User: A histidine that relays phosphoryl groups during sugar uptake marks this site on the bacterial phosphocarrier protein HPr. What does a nanobody need to bind there?

Target: MVSRIIEITNKSGLHVRPAARLSKAAEHCSSKVEIVYEGTVINAKSLLNIVSKAIAKGTEVELRCTGTNEEEDLEYMAEAFQNLE

Starting nanobody: QVQLQESGGGLVQAGGSLRLSCKASGIGSSDFDATWYRQAPGKERELVALIMDDGYALTVDSVKGRFTISRDNVQNTVYLEMNNLKPEDTAVYYCNAQLDYDTPIYWGQGTQVTVSS

Co-folded model of the target and the binder:
């Protein structure tokens, strides 16, 4: 398991479209991809899970990847977070 | 000057139905995504349903089969049709919307739904 702290910088946070982009990116990963927010573990492959917490701009979350390609998937997902705008 | 107005709440007996509306004004297109949340007294706000601008819609498991989210792109209105209502559905229902990735999320003021036993 590898992880990185990500600050949410896009204006809408993880609303429907940013969440859909993240879940689509996560589905391309072979790793288990999780977003940890205030002790809650969110399945990043689930659009409903991402939207459920209404995570806002300025929030820090932990991005976790677990699997054979976890380091590559972590970088891929971190880049996806940077391109939500 | 985007504004969201919820309507359609009220008092209904268990087993009854209500249709909530969320009208978006001040937008020039139907390119927005919307969600419905609800909050009961003393509880955290919870997601109920979402719908994307292309009509793709999802509802949470607790209301699956009873609630349907839909949209009318001519009227820029999102609906939550609630059937077989239960007392645990009692809450203030809020819609929100995002017009694109680079705008803030807009919230309505909420509409009260009360389901009596």
């Amino acid at each position: 398991m590898v992880s990185r702290i990500i600050e949410i910088t896009n204006k809408s946070g993880l609303h429907v479209r940013p969440a859909a982009r993240l879940s689509k990116a996560a589905e391309h990963c072979s790793s288990k991809v999780e977003i940890v927010y205030e002790g809650t573990v969110i399945n990043a492959k689930s659009l409903l899970n991402i939207v459920s917490k209404a995570i806002a701009k300025g929030t820090e979350v932990e991005l976790r990847c677990t699997g054979t390609n976890e380091e590559e998937d972590l970088e891929y997902m971190a880049e996806a977070f940077q391109n939500l705008e | 000057q985007v504004q969201l107005q919820e309507s359609g709440g009220g008092l209904v007996q268990a087993g009854g139905s209500l249709r909530l509306s969320c009208k978006a004004s001040g937008i020039g297109s139907s390119d927005f995504d919307a969600t419905w949340y609800r909050q009961a007294p003393g509880k955290e706000r919870e997601l109920v349903a979402l719908i994307m601008d292309d009509g793709y819609a999802l509802t949470v498991d607790s209301v699956k089969g009873r609630f349907t989210i839909s949209r009318d792109n001519v009227q820029n209105t999102v609906y939550l049709e609630m059937n077989n209502l239960k007392p645990e559905d009692t809450a203030v229902y809020y819609c929100n919307a995002q017009l694109d990735y680079d705008t803030p999320i807009y919230w309505g003021q909420g509409t009260q739904v009360t389901v009596s036993s």

Reply: We can compare each round of substitutions with the template, the best design so far. All structures and outcomes here are computed, with no experimental confirmation. Numbering runs sequentially along each chain, without an antibody scheme, and every substitution is in the binder.

User: Would Asp31Phe, Met52Glu and Tyr101Phe be worth keeping?

Reply: Yes, predicted binding improves greatly, and this becomes the template. In CDR3, Tyr101 lay against target Arg17, Pro18, Arg21 and Glu85, whereas Phe101 only brushes Arg17. Position 31 drifts off Arg17, and 52 stays on target Val16. Binder Phe32 settles against Arg17, while Asp33 trades its salt bridge there for a backbone hydrogen bond with target His15. The interface seems to rearrange, and no single substitution can take the credit.

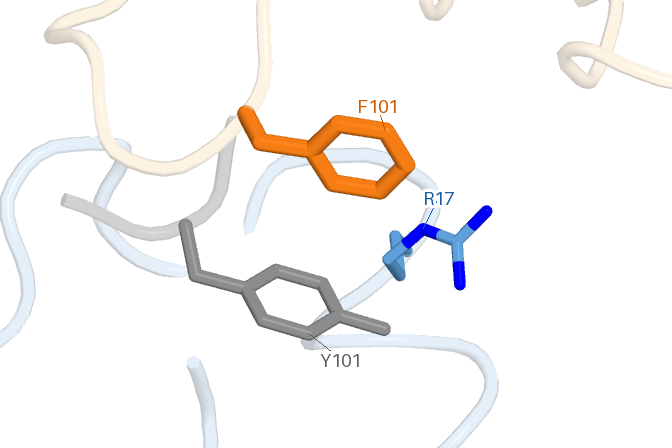
Tyr101Phe near target Arg17, with the old binder laid onto the new pose, the old side chain gray, the new one orange and the target blue. Here and below, any dashes link polar atoms that lie close in one sampled model; some don't hold up in repeat predictions, and the text doesn't count them.

User: Do Thr35Ser and Thr103His compromise binding?

Reply: Yes, severely, in the prediction. Thr35 grazes target His15, Val16 and Val51, and Thr103 grazes Lys11, Ser12 and Glu85. The variant has no reliable pose, and such light contacts don't explain the loss.

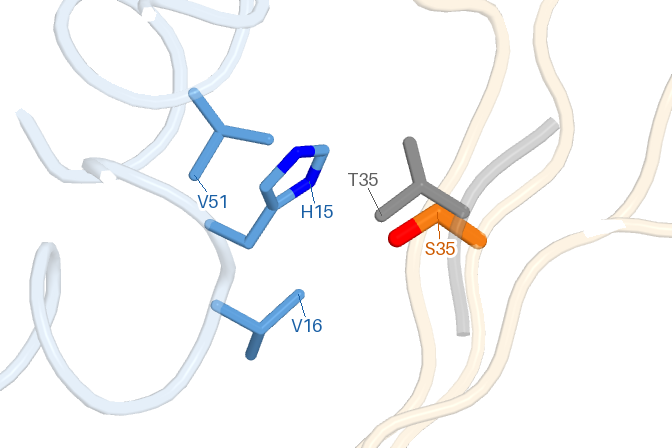
Thr35Ser beside target His15, Val16 and Val51.

User: Is Leu50Phe with Glu52Gln an upgrade?

Reply: No, it's a large predicted downgrade. In CDR2, Leu50 fits a hydrophobic patch formed by target Val16, Leu47, Leu48 and Val51. Phe50 loses Val51, suggesting that a flat ring fits less well, while Gln52 keeps Val16. Binder Asp33 swaps its His15 bond back for the Arg17 salt bridge without rescuing the design.

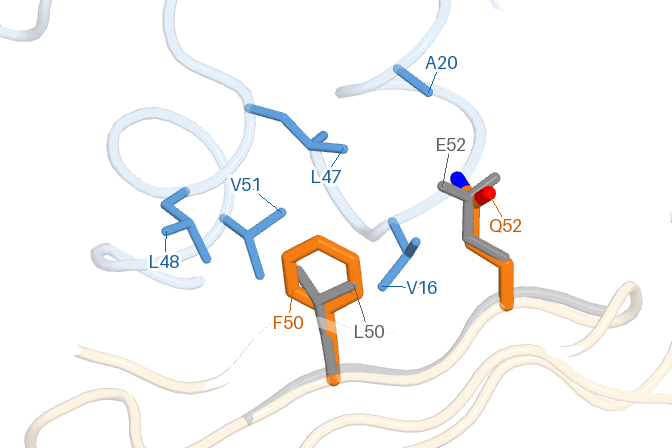
Leu50Phe and Glu52Gln among target Val16, Leu47, Leu48 and Val51.

User: What do Gln98Gly and Asp100Gly do to affinity?

Reply: They raise predicted affinity, giving a new template. Gln98 touched target Ser12 and bonded with His15 and Glu85; Gly98 merely skims His15. Asp100 had no stable contact, but Gly100 makes a backbone hydrogen bond to Ser12. Target Arg17 loses binder Phe32 but gains backbone bonds from Phe31 and Leu99, plus the Asp33 salt bridge. Glycine's flexibility may let the CDR3 backbone approach more closely.

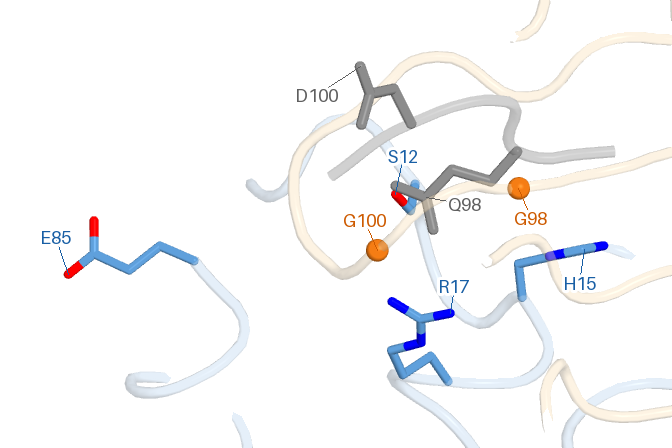
Gln98Gly and Asp100Gly with target Ser12, His15, Arg17 and Glu85.

User: Are Phe32His, Asp33Gln and Thr103Leu worth adopting?

Reply: No, modelled binding declines sharply. In CDR1, Gln33 bonds to the backbone of target Arg17 but cannot pair with its charge as Asp33 does. Leu103 loses threonine's backbone bonds to target Ser12, while position 32 stays peripheral. Either loss could outweigh the hydrogen bonds gained elsewhere.

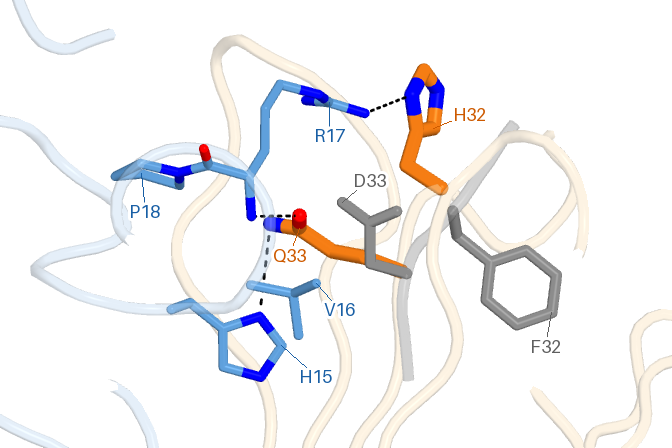
Asp33Gln and Phe32His near target His15, Val16 and Arg17.

User: Do Asp102Asn and Ile105Pro compromise binding?

Reply: No, they're a predicted improvement, and both join the template. Asn102 keeps the hydrogen bonds to target Lys11 and Ser12 but no longer presses against Asn10 or Glu85. Pro105 covers target Ser12 and His15 as isoleucine did, and binder Pro104 gains Lys11, though some backbone bonds elsewhere disappear. Removing a negative charge near Glu85 may help, as may stiffening the loop with proline.

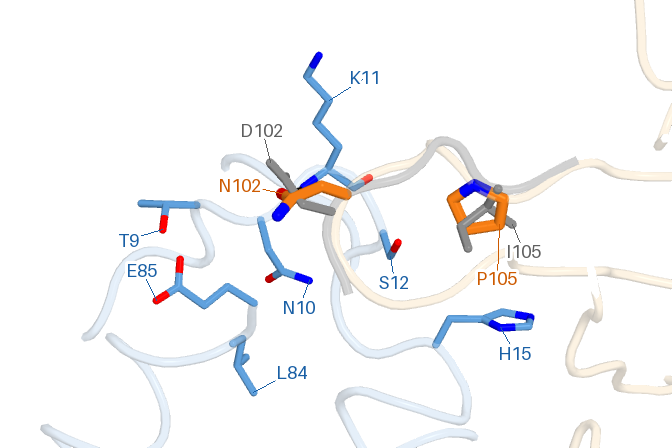
Asp102Asn and Ile105Pro with target Lys11, Ser12, His15 and Glu85.

User: Is Glu52Pro with Asn102His an upgrade?

Reply: No, the prediction is a steep downgrade. Pro52 still meets target Val16, but His102 rests on Glu85 and gives up the Lys11 and Ser12 bonds. Binder Phe101 and Thr103 lose backbone bonds too, so the larger ring may unsettle the surrounding loop.

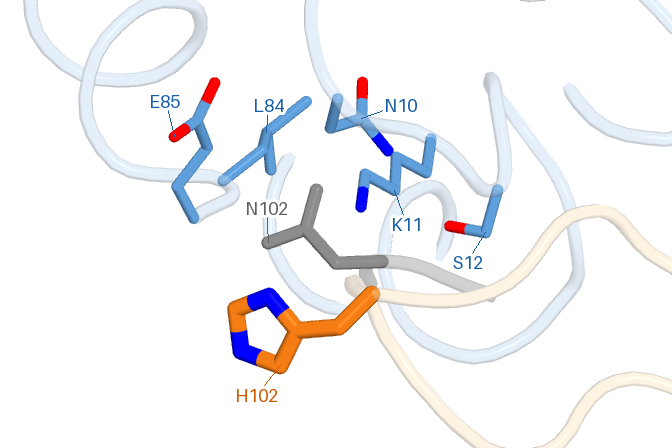
Asn102His near target Lys11, Ser12 and Glu85.

User: How do Ala34Phe, Leu50Ile and Gly98Arg affect affinity?

Reply: Computed affinity drops greatly, and no dependable pose emerges. Ala34 and Gly98 both sit close to target His15, where large replacements might crowd the interface. Isoleucine also changes the branching on the hydrophobic patch, so the cause is unresolved.

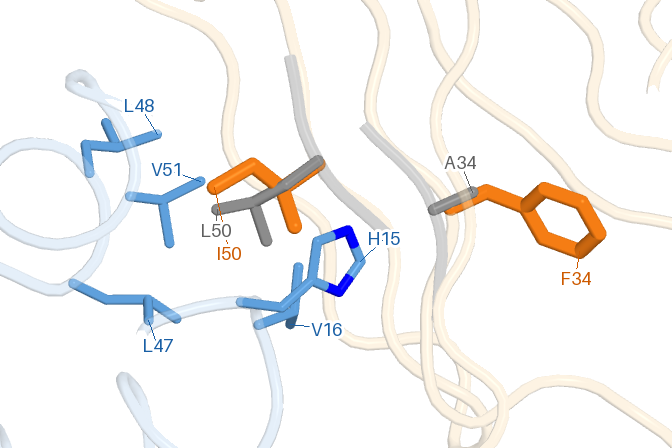
Leu50Ile and Ala34Phe laid onto the earlier design's pose, near target His15, Val16 and Val51.

User: Would Glu52Leu, Phe101Tyr and Asn102Asp be worth keeping?

Reply: No, predicted binding declines. In this template, Phe101 nestles against target Arg17, Pro18, Arg21, Leu84 and Glu85, with backbone bonds to Asn10, Lys11 and Ser12. Tyr101 keeps all of these, and the other two positions keep theirs, so contacts don't explain the decline. Restoring a negative charge near target Glu85 is one possibility.

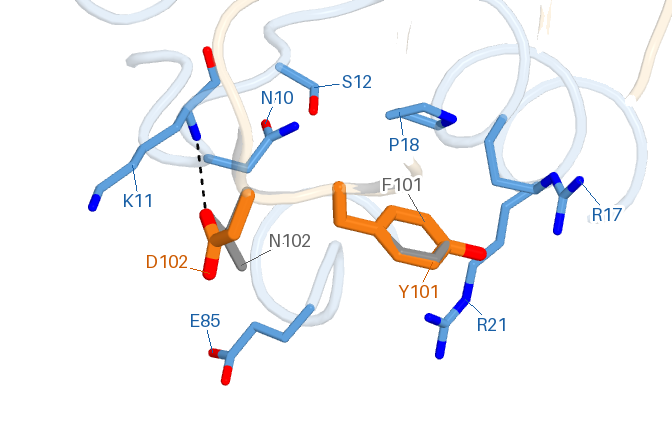
Phe101Tyr and Asn102Asp with target Lys11, Ser12, Arg17 and Glu85.

User: Do Thr35Trp, Glu52Phe and Thr59Met compromise binding?

Reply: Yes, the expected loss is large, with no trustworthy pose. Thr35 lies at the edge of target His15, Val16 and Val51, Glu52 rests on Val16, and Thr59 skims Leu48. All three replacements are bulkier and may not fit.

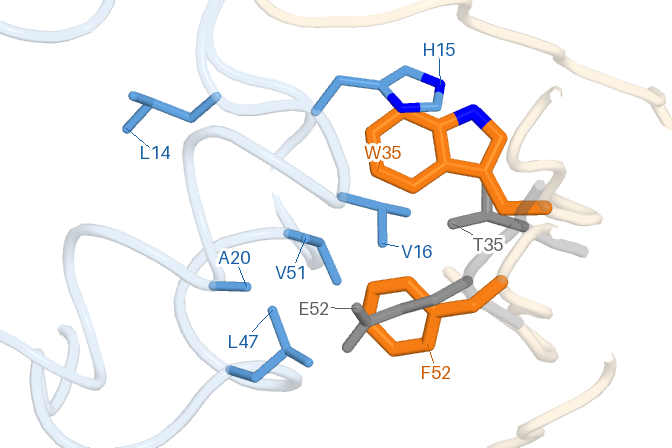
Glu52Phe and Thr35Trp near target His15, Val16 and Val51.

User: Are Leu50Phe, Phe101Gly and Asn102Gly an upgrade?

Reply: No, they're a major predicted downgrade. Phe50 again misses target Val51. Gly101 loses both the ring's packing and the backbone bonds, and Gly102 only brushes target Lys11. These side chains may hold the loop where its backbone can bond.

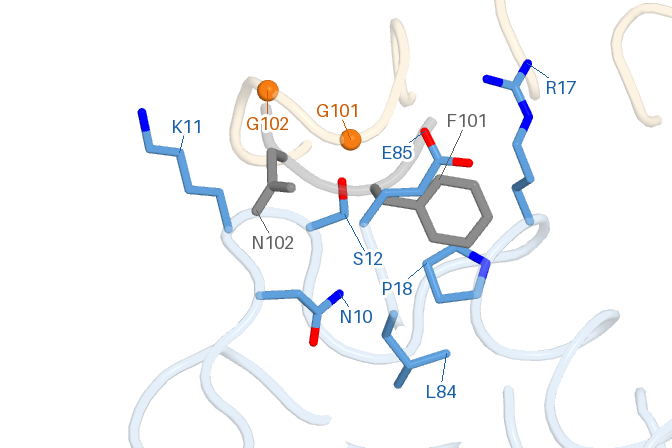
Phe101Gly and Asn102Gly with target Asn10, Lys11, Ser12 and Pro18.

User: What do Tyr56Asn and Asn102Ala do to affinity?

Reply: They lower it in the prediction. Position 56 loses only a faint contact with target Leu47. Ala102 loses the Lys11 and Ser12 bonds, and binder Phe101, Thr103 and Pro104 shed contacts too. As with histidine, this suggests that Asn102 helps organize its neighbours.

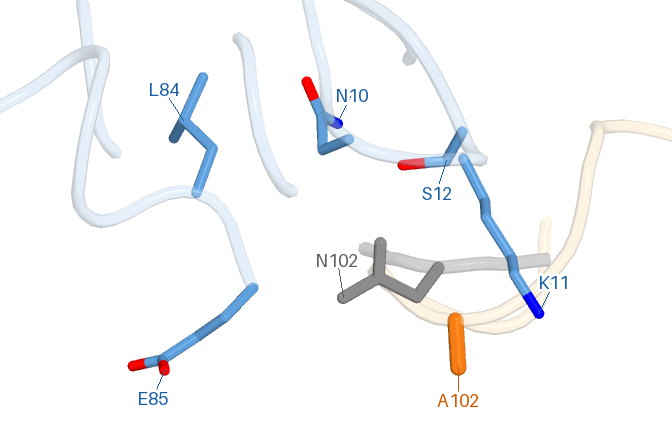
Asn102Ala beside target Asn10, Lys11 and Ser12.

User: Would adopting Leu50Tyr and Glu52Tyr pay off?

Reply: No, modelled binding falls a long way. Tyr52 keeps target Val16, but Tyr50 loses Val51 just as phenylalanine does, and binder Leu58 leaves target Leu47. The patch appears to need the right shape more than extra bulk.

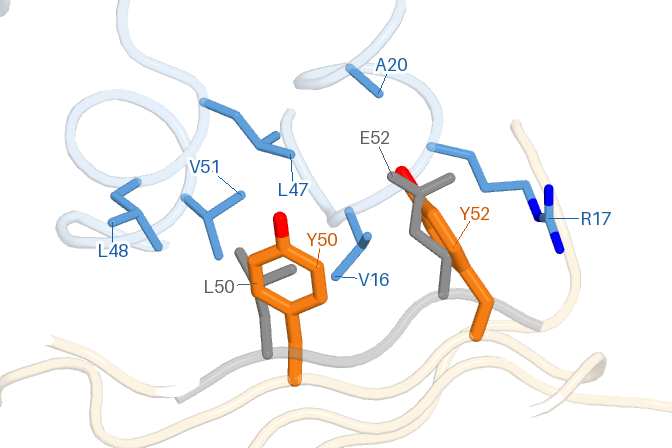
Leu50Tyr and Glu52Tyr among target Val16, Leu47, Leu48 and Val51.

User: Does Asp33Asn with Leu50Phe compromise binding?

Reply: Yes, predicted binding is far weaker, and the pose is uncertain. Asparagine removes the charge that pairs with target Arg17, but Phe50 is already suspect on the hydrophobic patch, so the two effects can't be separated.

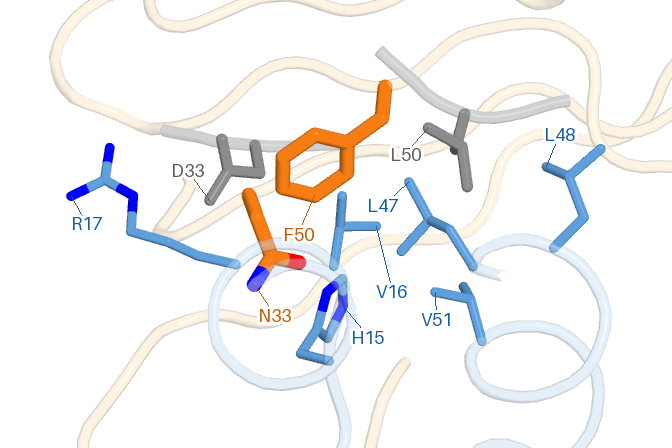
Leu50Phe and Asp33Asn with target Val16, Arg17 and Val51.

User: Is Thr59Ser with Phe101Tyr an upgrade?

Reply: No, it's predicted to be a sideways move, so the template stays. Position 59 still grazes target Leu48, Tyr101 reproduces phenylalanine's contacts, and binder Phe31 regains a backbone bond to Arg17. The hydroxyl seems tolerated, which points toward Glu52Leu or Asn102Asp in the earlier round containing Phe101Tyr.

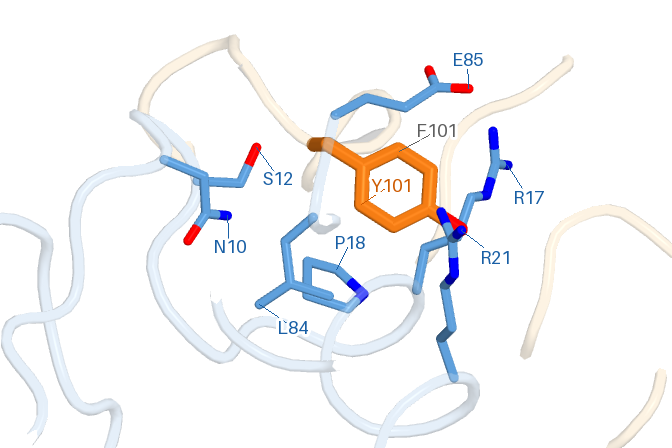
Phe101Tyr against target Arg17, Pro18, Arg21, Leu84 and Glu85.

User: What happens to affinity with Phe31Tyr, Asp33Gly and Ala34Leu?

Reply: It is predicted to plunge, with no credible pose. Phe31 is peripheral, but Gly33 removes the side chain that meets target Val16 and Arg17, and Leu34 adds bulk near His15. Either could be responsible.

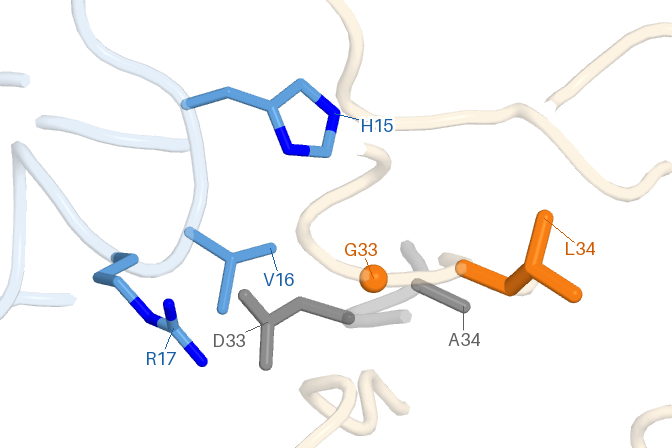
Asp33Gly and Ala34Leu beside target His15, Val16 and Arg17.

User: Would Asp33Ser and Asn96Asp be worth keeping?

Reply: No, computed binding declines steeply, and the binder can't be placed reliably. In the template, Asp33 pairs with target Arg17 and Asn96 hydrogen-bonds to His15. An acid at 96 apparently can't replace the one removed at 33.

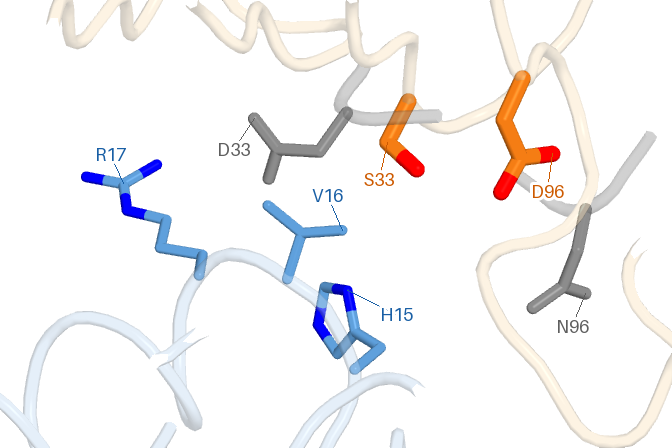
Asp33Ser and Asn96Asp near target His15, Val16 and Arg17.

User: Does Asn96Asp with Phe101Leu compromise binding?

Reply: Yes, heavily, according to the prediction. Asp96 still bonds to target His15, although partly burying a charge may be costly. Leu101 loses target Glu85 and the backbone bond with Lys11, perhaps filling the space less well than a ring. The salt bridge from binder Glu44 to target Lys53 also disappears.

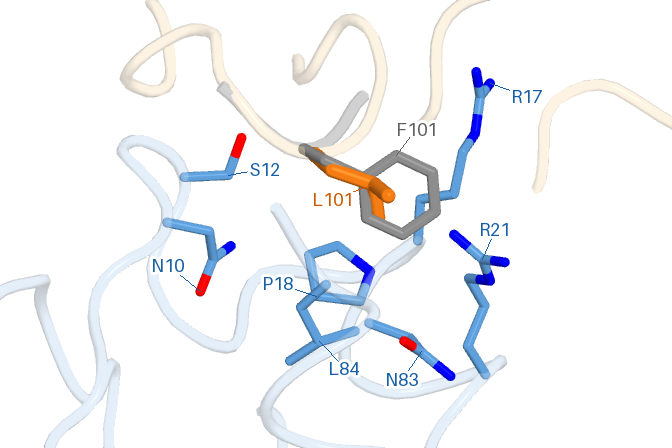
Phe101Leu against target Arg17, Pro18, Arg21 and Leu84.

User: Are Asp33Glu, Leu50Met and Phe101Gln an upgrade?

Reply: No, they're a large modelled downgrade. Glu33 bonds to target His15 and the Arg17 backbone but loses the salt bridge, so length may matter as well as charge. Met50 misses target Val51. Gln101 touches Arg17 and bonds to Glu85 but gives up the other packing and the backbone bonds, and binder Gly100 and Asn102 lose theirs to Ser12.

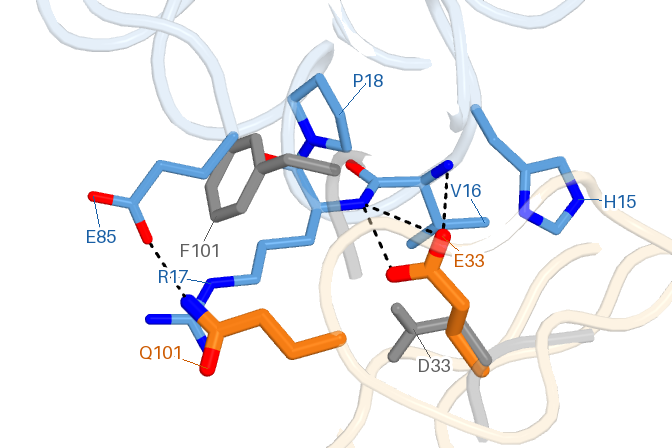
Phe101Gln and Asp33Glu near target His15, Arg17 and Glu85, with the old binder laid onto the new pose.

User: Which design comes out best overall?

Reply: The template carrying Asp31Phe, Met52Glu, Gln98Gly, Asp100Gly, Tyr101Phe, Asp102Asn and Ile105Pro. It is predicted to bind far better than the start, with a confidently modelled interface.

Final nanobody: QVQLQESGGGLVQAGGSLRLSCKASGIGSSFFDATWYRQAPGKERELVALIEDDGYALTVDSVKGRFTISRDNVQNTVYLEMNNLKPEDTAVYYCNAGLGFNTPPYWGQGTQVTVSS

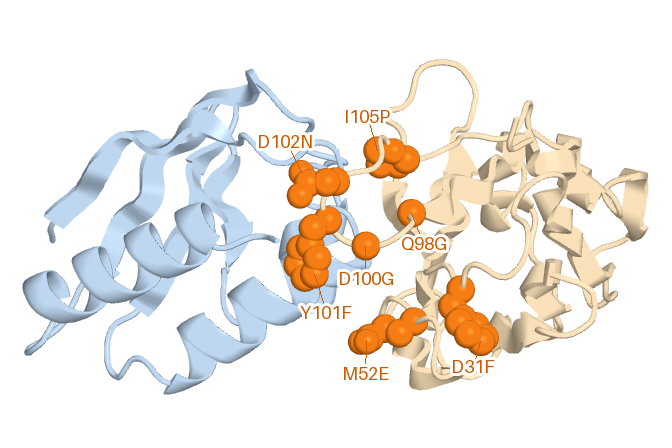
The whole final complex, with the target pale blue, the binder pale orange and side chains that differ from the start as orange spheres.

User: So what does this target want from a binder?

Reply: The predictions favor three features, each inferred from substitutions made in groups. One is a CDR3 that lays its backbone along target Asn10, Lys11 and Ser12. That goes with glycines at binder positions 98 and 100, an aromatic ring at 101 against target Pro18 and its neighbours, a neutral asparagine at 102 and proline at 105.

Another is leucine at binder position 50, spanning target Val16, Leu47, Leu48 and Val51, flanked by the binder's own Leu47 and Leu58.

The third is a set of matched polar partners: binder Asp33 and Asp53 for target Arg17, and neutral Asn96 for target His15. Every round replacing Asp33 fares far worse, although the first improvement comes despite losing its salt bridge.

The predictions argue against rings at binder position 50, bulk at 34 and 35, nonaromatic residues at 101, and acids at 96 or 102.